# Designing a minibinder for a phosphoribosyltransferase domain-containing protein

The target is a phosphoribosyltransferase domain-containing protein from Alphaproteobacteria.

Target sequence: MRILHSEADVARRVDALAAEIAGAMPKDFLMAPVLTGAFVFAADLLRALHRLGCDPFVDFVQLSSYGGARASSGVVTLLKDFSVPLEGRSVLLIDDVLDTGRSLHFAKNMVLDRGAKEAKIGVLVRKATGHSADIKADFIGFEAKGDDFIVGYGMDDDGRTRGLPYIGVVE

Starting binder: MERFDLARVADEVERILGRRDPELAREFAEVLREYARRGLARSGAVAFQLYQLLWEAKQGKDEELYRYVAEQLRRMR

The two are predicted to dock like this:
């Protein structure tokens, strides 16, 4: 395993990203982390936003691919729904890795269909692809190669490594 | 009176979409049947699945699937 971004680099980038978000989002926005991989990123981002005087509402959503790695299709399931109404809200969906963006595409459409005023996307890592993603991120932490297997800082390898304080790549 | 019946919805989705994409149709139907077995037929999770199916119908230009799923979403309200 190789360190892609050290703990210190991650902390600095999260602080910078919080400043970008605070400058772009209305004061009463809803920060909506996508469980589970984004939970560490979302927690640190929330605290960084608070240090800047930005105090968003928070609610979680959890998505999963049907059939895991064996799936031949892109069926996305909703394991945990929002617990607050979305009508009139400015929503920022927060995810760990943007690859194809399929699950975020459906999450964003769901949020808008429920009457949100706007829906934006923030991701910790955007992976390079040979094709445009299904969704554009409005806030991006880091760029990574499309074939990198990213772990740590909440992101797992078969349920493990989420507690690494840095972003790593499994070789 | 029209009633929302998720088990029937799963069967119809499998039939209609299965003409074009049998594996995708089976996977959607399995998810819908699981929600029906769990007593979650009117949940936000089912609505989420039906919105995905509307998107699939648009991408495939599948008017029959679109009309069927749109009507089922209406019945859920």
């Amino acid at each position: 395993m190789r360190i892609l971004h050290s703990e210190a680099d991650v902390a600095r980038r999260v602080d910078a990203l919080a400043a970008e978000i605070a400058g772009a989002m209305p004061k009463d926005f809803l920060m909506a982390p996508v469980l589970t991989g984004a939970f560490v990123f979302a927690a640190d981002l929330l605290r960084a936003l608070h240090r800047l005087g930005c105090d968003p509402f928070v609610d979680f959503v959890q998505l999963s691919s049907y059939g895991g790695a064996r799936a031949s299709s892109g069926v996305v399931t909703l394991l945990k729904d929002f617990s607050v109404p979305l009508e009139g809200r400015s929503v920022l969906l927060i995810d760990d890795v943007l690859d194809t963006g399929r699950s975020l595409h459906f999450a964003k459409n769901m949020v808008l269909d429920r009457g949100a005023k706007e829906a934006k996307i923030g991701v910790l890592v955007r992976k390079a692809t040979g094709h445009s993603a299904d969704i554009k991120a409005d806030f991006i932490g880091f760029e990574a190669k499309g074939d990198d297997f990213i772990v740590g800082y909440g992101m797992d390898d078969d349920g493990r490594t989420r507690g690494l304080p840095y972003i790593g790549v499994v070789e | 009176m029209e009633r929302f019946d998720l088990a029937r919805v799963a069967d119809e989705v499998e039939r209609i979409l299965g003409r074009r994409d049998p594996e995708l149709a089976r996977e959607f139907a399995e998810v819908l049947r699981e929600y029906a077995r769990r007593g979650l037929a009117r949940s936000g999770a089912v609505a989420f699945q039906l919105y995905q199916l509307l998107w699939e119908a648009k991408q495939g230009k599948d008017e029959e699937l679109y009309r069927y799923v749109a009507e089922q979403l209406r019945r859920m309200r």

Nothing here was measured in a laboratory: every structure and every outcome is a computed prediction.

## The face around target Phe106

Problem 1. On binder helix 3, Gln52 hydrogen-bonds to the target's Val76 backbone and packs against Val76 and Phe106, while Trp55 rests on Arg102 and Phe106. Does Q52I/W55E make the binder less effective in the prediction?

Solution. Yes, far less effective, and no reliable pose emerges. Isoleucine cannot make glutamine's side-chain hydrogen bond, and glutamate lacks tryptophan's broad ring, so either edit could be responsible. The starting design remains the current lead.

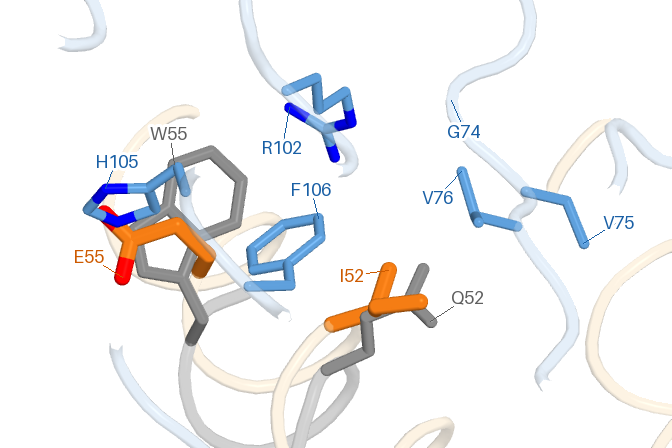
Q52I/W55E near target Val76, Arg102 and Phe106, with old side chains gray, new ones orange and target residues blue. Dashes in these pictures mark polar contacts in a single prediction; only those that persist from model to model count as bonds in the text.

Problem 2. Binder Leu24, on helix 2, touches target loop residue Ser73, and Trp55 covers Arg102 and Phe106. Suppose L24R/W55D were introduced. What would happen to predicted binding?

Solution. It would probably weaken. Arg24 hydrogen-bonds to the Ser73 backbone and touches Gly74, but Asp55 reaches only Phe106. The binder's Glu56 also loses its salt bridge to Arg102. A small, charged side chain may cover this aromatic patch poorly.

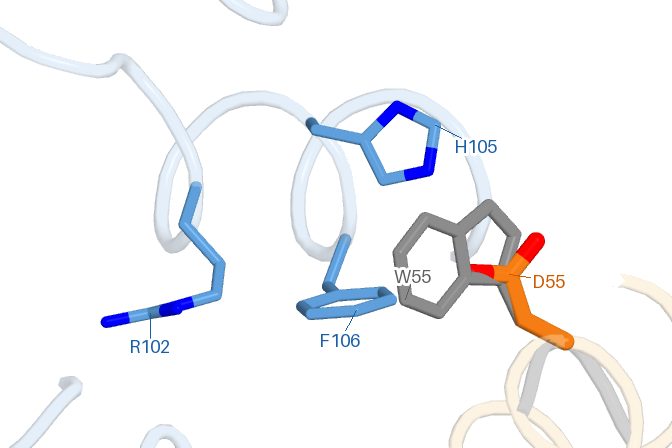
W55D beside target Arg102, His105 and Phe106.

Problem 3. Binder Phe48, on helix 3, nestles among the target's strand residues Leu63, Val76, Thr77 and Leu78 and helix residues Phe106 and Met110. Glu56 pairs with target Arg102. Is modelled binding tighter or looser after F48K/E56D?

Solution. Much looser, with no dependable pose. Burying lysine's charge in a greasy pocket is probably costly, and the shorter aspartate may also struggle to reach Arg102.

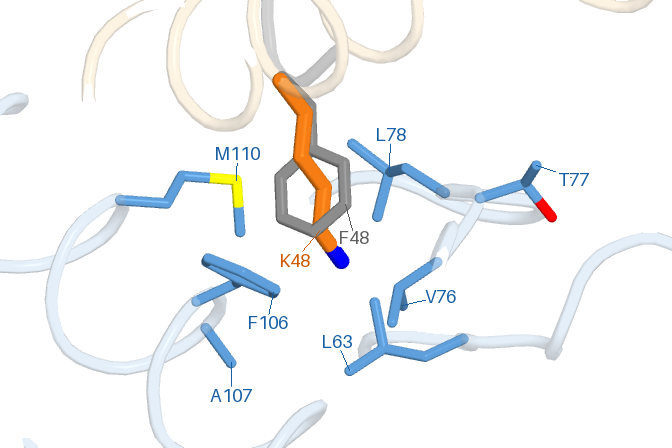
F48K laid onto the earlier design's pose, among target Leu63, Val76, Leu78, Phe106 and Met110.

## The binder's scaffold and the Leu78 patch

Problem 4. Binder Ile16, in helix 1, and Lys61, in a loop, have no stable target contacts. Does I16L/K61G improve predicted recognition?

Solution. No; recognition is essentially unaffected, so the edits are not kept. Neither new residue engages the target, which probably explains the tolerance. Binder Glu23 loses its hydrogen bond to target Ser72 without evident cost.

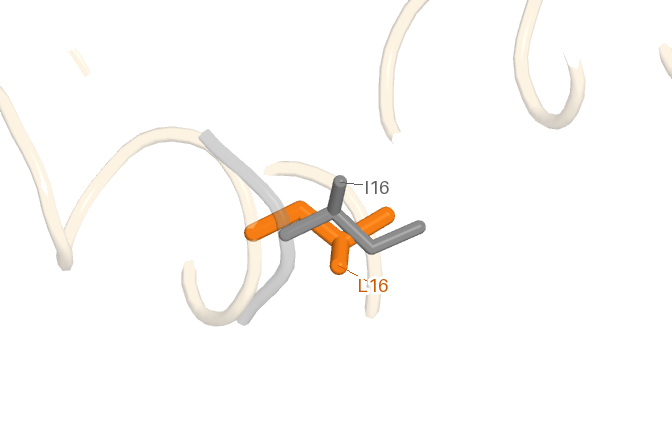
I16L, with no target residue close enough to be drawn.

Problem 5. Binder Ala45, on helix 3, touches target Leu78 beside the pocket holding Phe48. Is A45P/F48Y expected to make the binder less effective?

Solution. Yes, much less, and its placement becomes uncertain. Proline can disrupt a helix, while tyrosine brings a polar hydroxyl into nonpolar surroundings. This variant cannot separate the two effects.

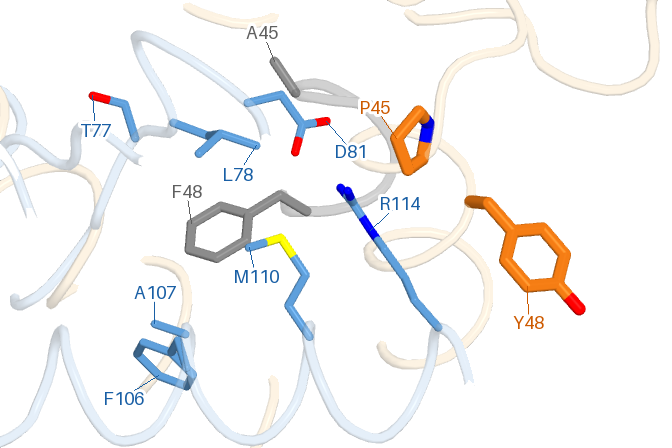
A45P/F48Y laid onto the earlier design's pose, near target Leu78, Phe106 and Met110.

Problem 6. Binder Glu27, on helix 2, lies against target Tyr66 and hydrogen-bonds to Ser73, and Phe48 fills its pocket. What would E27R/F48N do to computed binding?

Solution. It would likely weaken sharply, leaving no trustworthy pose. Asparagine seems too small and polar to replace the phenyl ring, though the charge reversal at position 27 may contribute.

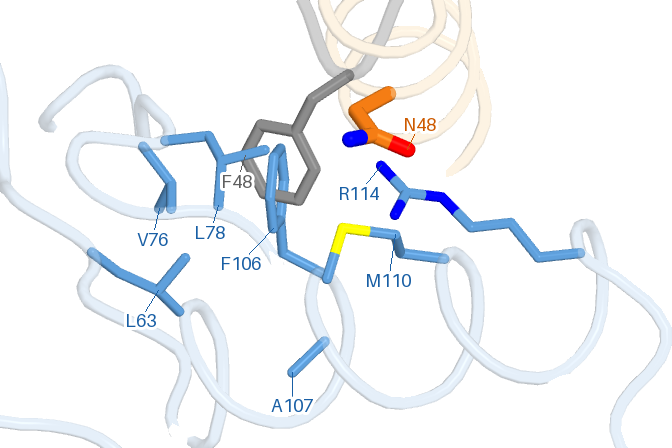
F48N among target Leu63, Val76, Leu78, Phe106 and Met110.

Problem 7. Binder Tyr35, on helix 2, only grazes target Thr77 and Leu78, whereas Gln52 bonds to the Val76 backbone. Tighter or looser predicted binding after Y35M/Q52I?

Solution. Far looser, again without a reliable pose. Both variants carrying Q52I have fared this way, which suggests that Gln52's hydrogen bond matters, although neither isolates the edit.

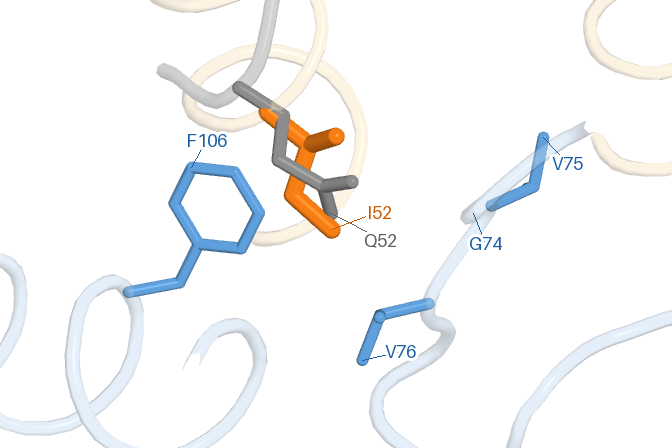
Q52I beside target Gly74, Val75, Val76 and Phe106.

## Along the target's loops and strands

Problem 8. Binder Glu27 contacts target Tyr66 and Ser73, and neighboring Phe28 leans on Val75. Does E27D/F28I confer better recognition in the model?

Solution. No; recognition is about the same, and the current lead stays. Asp27 retains the Tyr66 contact and the Ser73 hydrogen bond, and Ile28 still meets Val75. Preserving acidic and hydrophobic character, respectively, appears sufficient in this pairing.

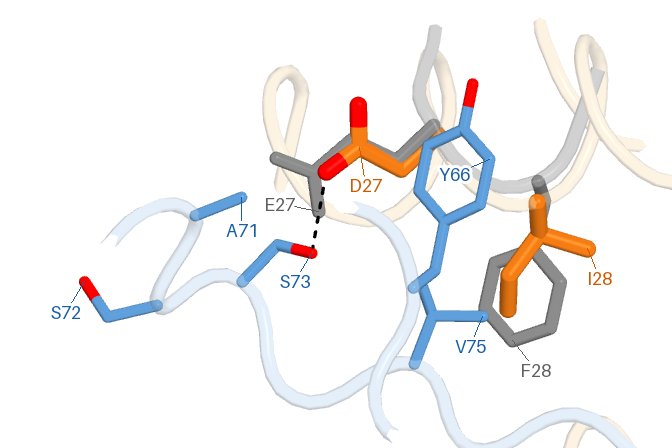
E27D/F28I near target Tyr66, Ser73 and Val75.

Problem 9. Binder Gly44, on helix 3, skims target Leu78, Asp81 and Arg114, while Glu56 forms the Arg102 salt bridge. Does G44K/E56Q reduce the binder's predicted effectiveness?

Solution. Yes, greatly. Neither Lys44 nor Gln56 holds a steady target contact. Neutral glutamine cannot form the salt bridge, and lysine may be awkward where glycine needed little room.

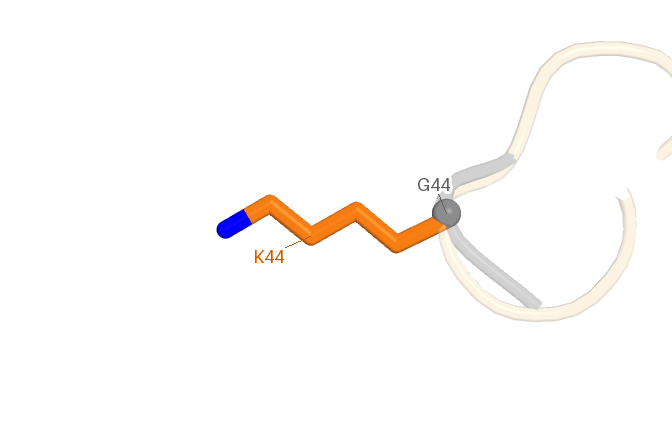
G44K, with the old binder laid onto the new pose and no target residue near enough to draw.

Problem 10. Binder Leu24 touches target Ser73, and Phe48 sits between the target's strands and helix. Suppose L24M/F48Y were introduced. How would modelled binding respond?

Solution. It would probably weaken a great deal. Yet Met24 still touches Ser73, and Tyr48 keeps the pocket contacts and adds Ala107. Contacts alone do not explain the drop. Burying the hydroxyl may be unfavorable, which would also fit the earlier F48Y variant.

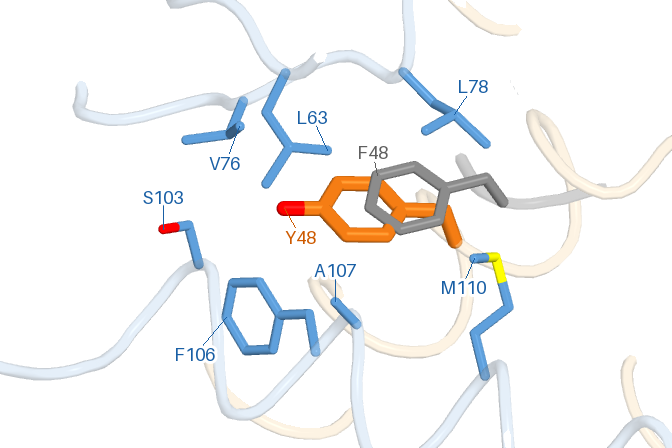
F48Y among target Leu63, Val76, Leu78, Phe106, Ala107 and Met110.

Problem 11. Binder Phe28 rests on target Val75, and Trp55 on Arg102 and Phe106. Is binding expected to be tighter or looser after F28L/W55F?

Solution. Looser. Leu28 keeps the Val75 contact, while Phe55 packs against His105 and Phe106 but leaves Arg102. A smaller ring without a hydrogen-bond donor may suit this partly polar site less well, though Leu28 could share the blame.

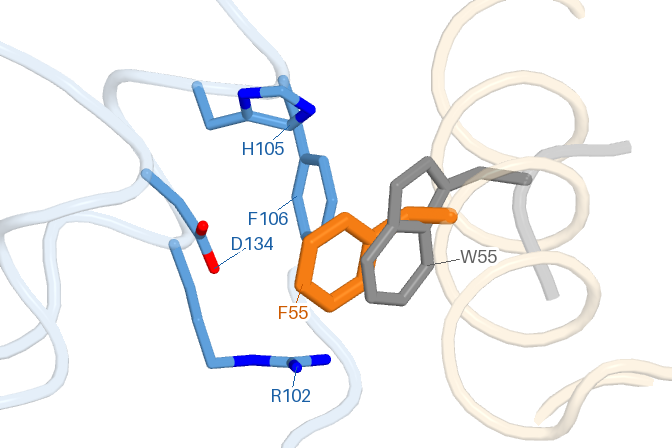
W55F near target Arg102, His105, Phe106 and Asp134.

Problem 12. Binder Ala45 touches target Leu78. Gln49, one helical turn away, hydrogen-bonds to the Val76 backbone and packs against Thr77. Does A45V/Q49H improve computed recognition?

Solution. No, recognition worsens. Val45 still meets Leu78, and His49 meets Thr77 without the backbone bond. The binder's Val31 and Phe48 both lose touch with Thr77, so the new side chains may disturb packing along this strand.

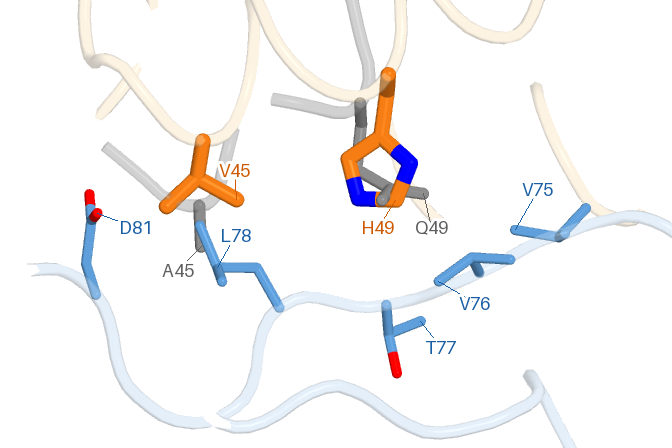
A45V/Q49H beside target Val76, Thr77 and Leu78.

Problem 13. Binder Phe28 packs against target Val75, and Tyr35 sits at the fringe of Thr77 and Leu78. Is F28M/Y35R predicted to make the binder less effective?

Solution. Yes, less effective. Met28 and Arg35 keep much the same contacts, so the cause is unclear. The aromatic rings they replace may help support the binder's own fold.

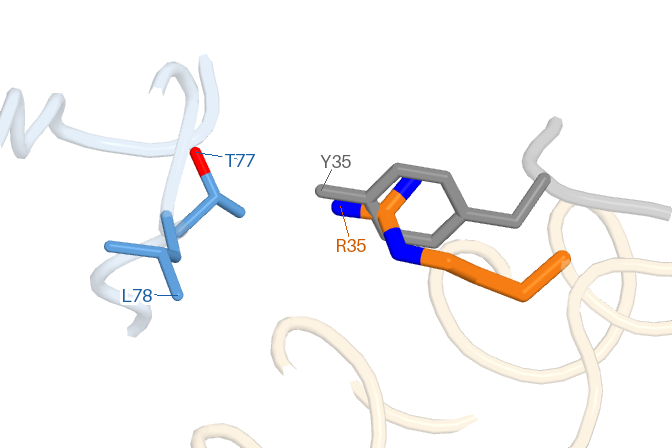
Y35R near target Thr77 and Leu78.

Problem 14. Binder Phe48 and Gln52 both contact target Val76 and Phe106, with Gln52 also bonding to the Val76 backbone. What would F48Q/Q52L do to predicted binding?

Solution. It would likely weaken severely, and no convincing pose remains. The edits put a polar group in the hydrophobic pocket and a nonpolar one at the backbone bonding site, plausibly mismatching both.

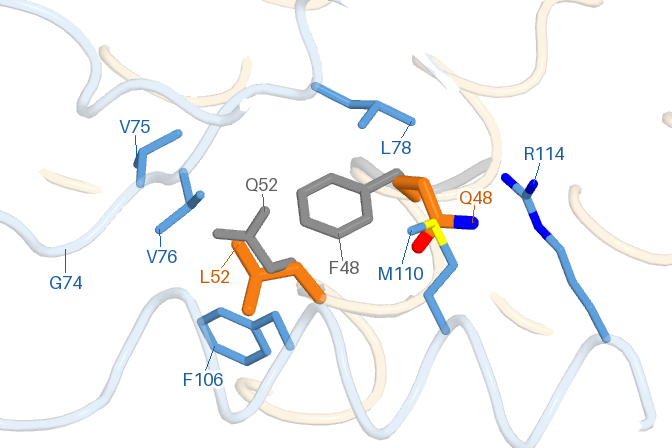
F48Q/Q52L laid onto the earlier design's pose, near target Val76, Leu78, Phe106 and Met110.

## The rim of the interface

Problem 15. Binder Glu23, on helix 2, hydrogen-bonds to target Ser72, and Gln49 contacts the Val76 backbone and Thr77. Tighter or looser modelled binding after E23L/Q49Y?

Solution. Tighter, and this variant becomes the current lead. Leu23 has no lasting target contact. Tyr49 lies against Val75 and Thr77 and hydrogen-bonds to the Leu78 backbone. That may outweigh the packing lost by binder Val31 on Thr77 and Phe48 on Leu63 and Thr77, although neither edit was tested alone.

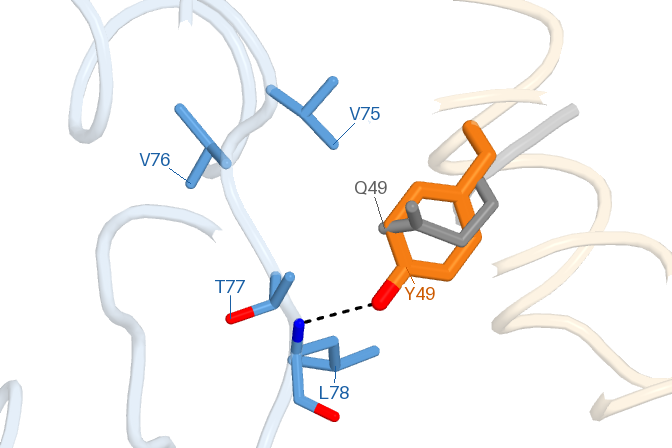
Q49Y along target Val75, Val76, Thr77 and Leu78.

Problem 16. In the current lead, binder Ala47, on helix 3, brushes target Asp113, and Trp55 packs against Arg102, His105 and Phe106. Does A47K/W55Y improve predicted recognition?

Solution. No; recognition is about level, and the edits are not kept. Lys47 forms a salt bridge with Asp113, but the binder's Arg77 loses its own, perhaps an even trade. Tyr55 packs against His105 and Phe106 and hydrogen-bonds to target Asp134, so a ring bearing a donor may stand in for tryptophan.

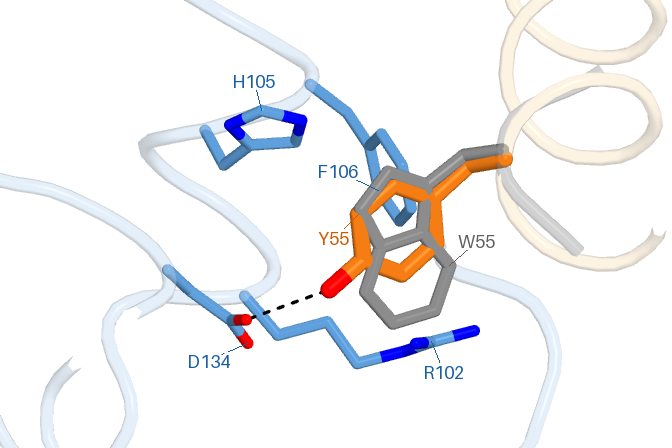
W55Y near target Arg102, His105, Phe106 and Asp134.

Problem 17. Binder Tyr49 contacts target Val75, Thr77 and the Leu78 backbone. Tyr51, also on helix 3, packs against and hydrogen-bonds to target Asp113. Does Y49L/Y51G make the binder less effective in the prediction?

Solution. No, more effective, and this variant becomes the current lead. Leu49 only skirts Val75 and Val76, Gly51 makes no stable contact, and binder Arg77 loses its Asp113 salt bridge. However, binder Val31 regains Thr77, and Phe48 regains Leu63 and Thr77. Removing bulk at the rim may let the central side chains seat better.

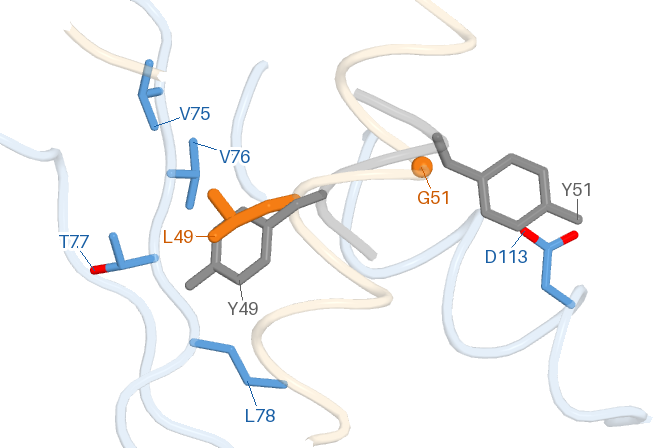
Y49L/Y51G near target Val75, Val76, Thr77, Leu78 and Asp113.

## What this target wants

The best design overall carries E23L/Q49L/Y51G relative to the start. It is predicted to bind far better, with a confidently modelled interface.

Final binder: MERFDLARVADEVERILGRRDPLLAREFAEVLREYARRGLARSGAVAFLLGQLLWEAKQGKDEELYRYVAEQLRRMR

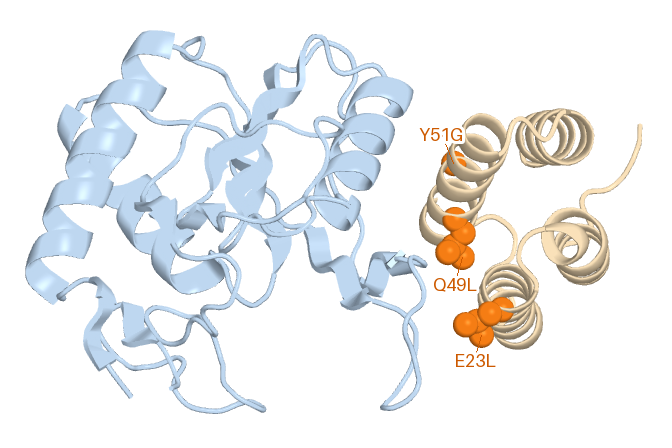
The final complex, with the target pale blue, the binder pale orange and side chains that differ from the start as orange spheres.

Because edits came in pairs, preferences at single positions are inferences. On binder helix 3, the predictions favor phenylalanine at 48, in the pocket lined by target Leu63, Val76, Thr77, Leu78, Phe106 and Met110. They favor glutamine at 52 for the Val76 backbone bond and glutamate at 56 for Arg102. Position 55 suits an aromatic hydrogen-bond donor, tryptophan or possibly tyrosine, against His105 and Phe106.

On helix 2, the favored arrangement has an acidic residue at 27 by target Tyr66 and Ser73, and phenylalanine or possibly isoleucine at 28 on Val75. Glu30 and Val31, never edited, also hold Tyr66, with Val31 reaching Thr77.

The rim hydrogen bonds from binder positions 23, 49 and 51 appear dispensable. The predictions argue against polar or charged replacements at 48, even tyrosine, against aliphatic residues at 52 and acids at 55, and against adding rim contacts at the expense of central packing.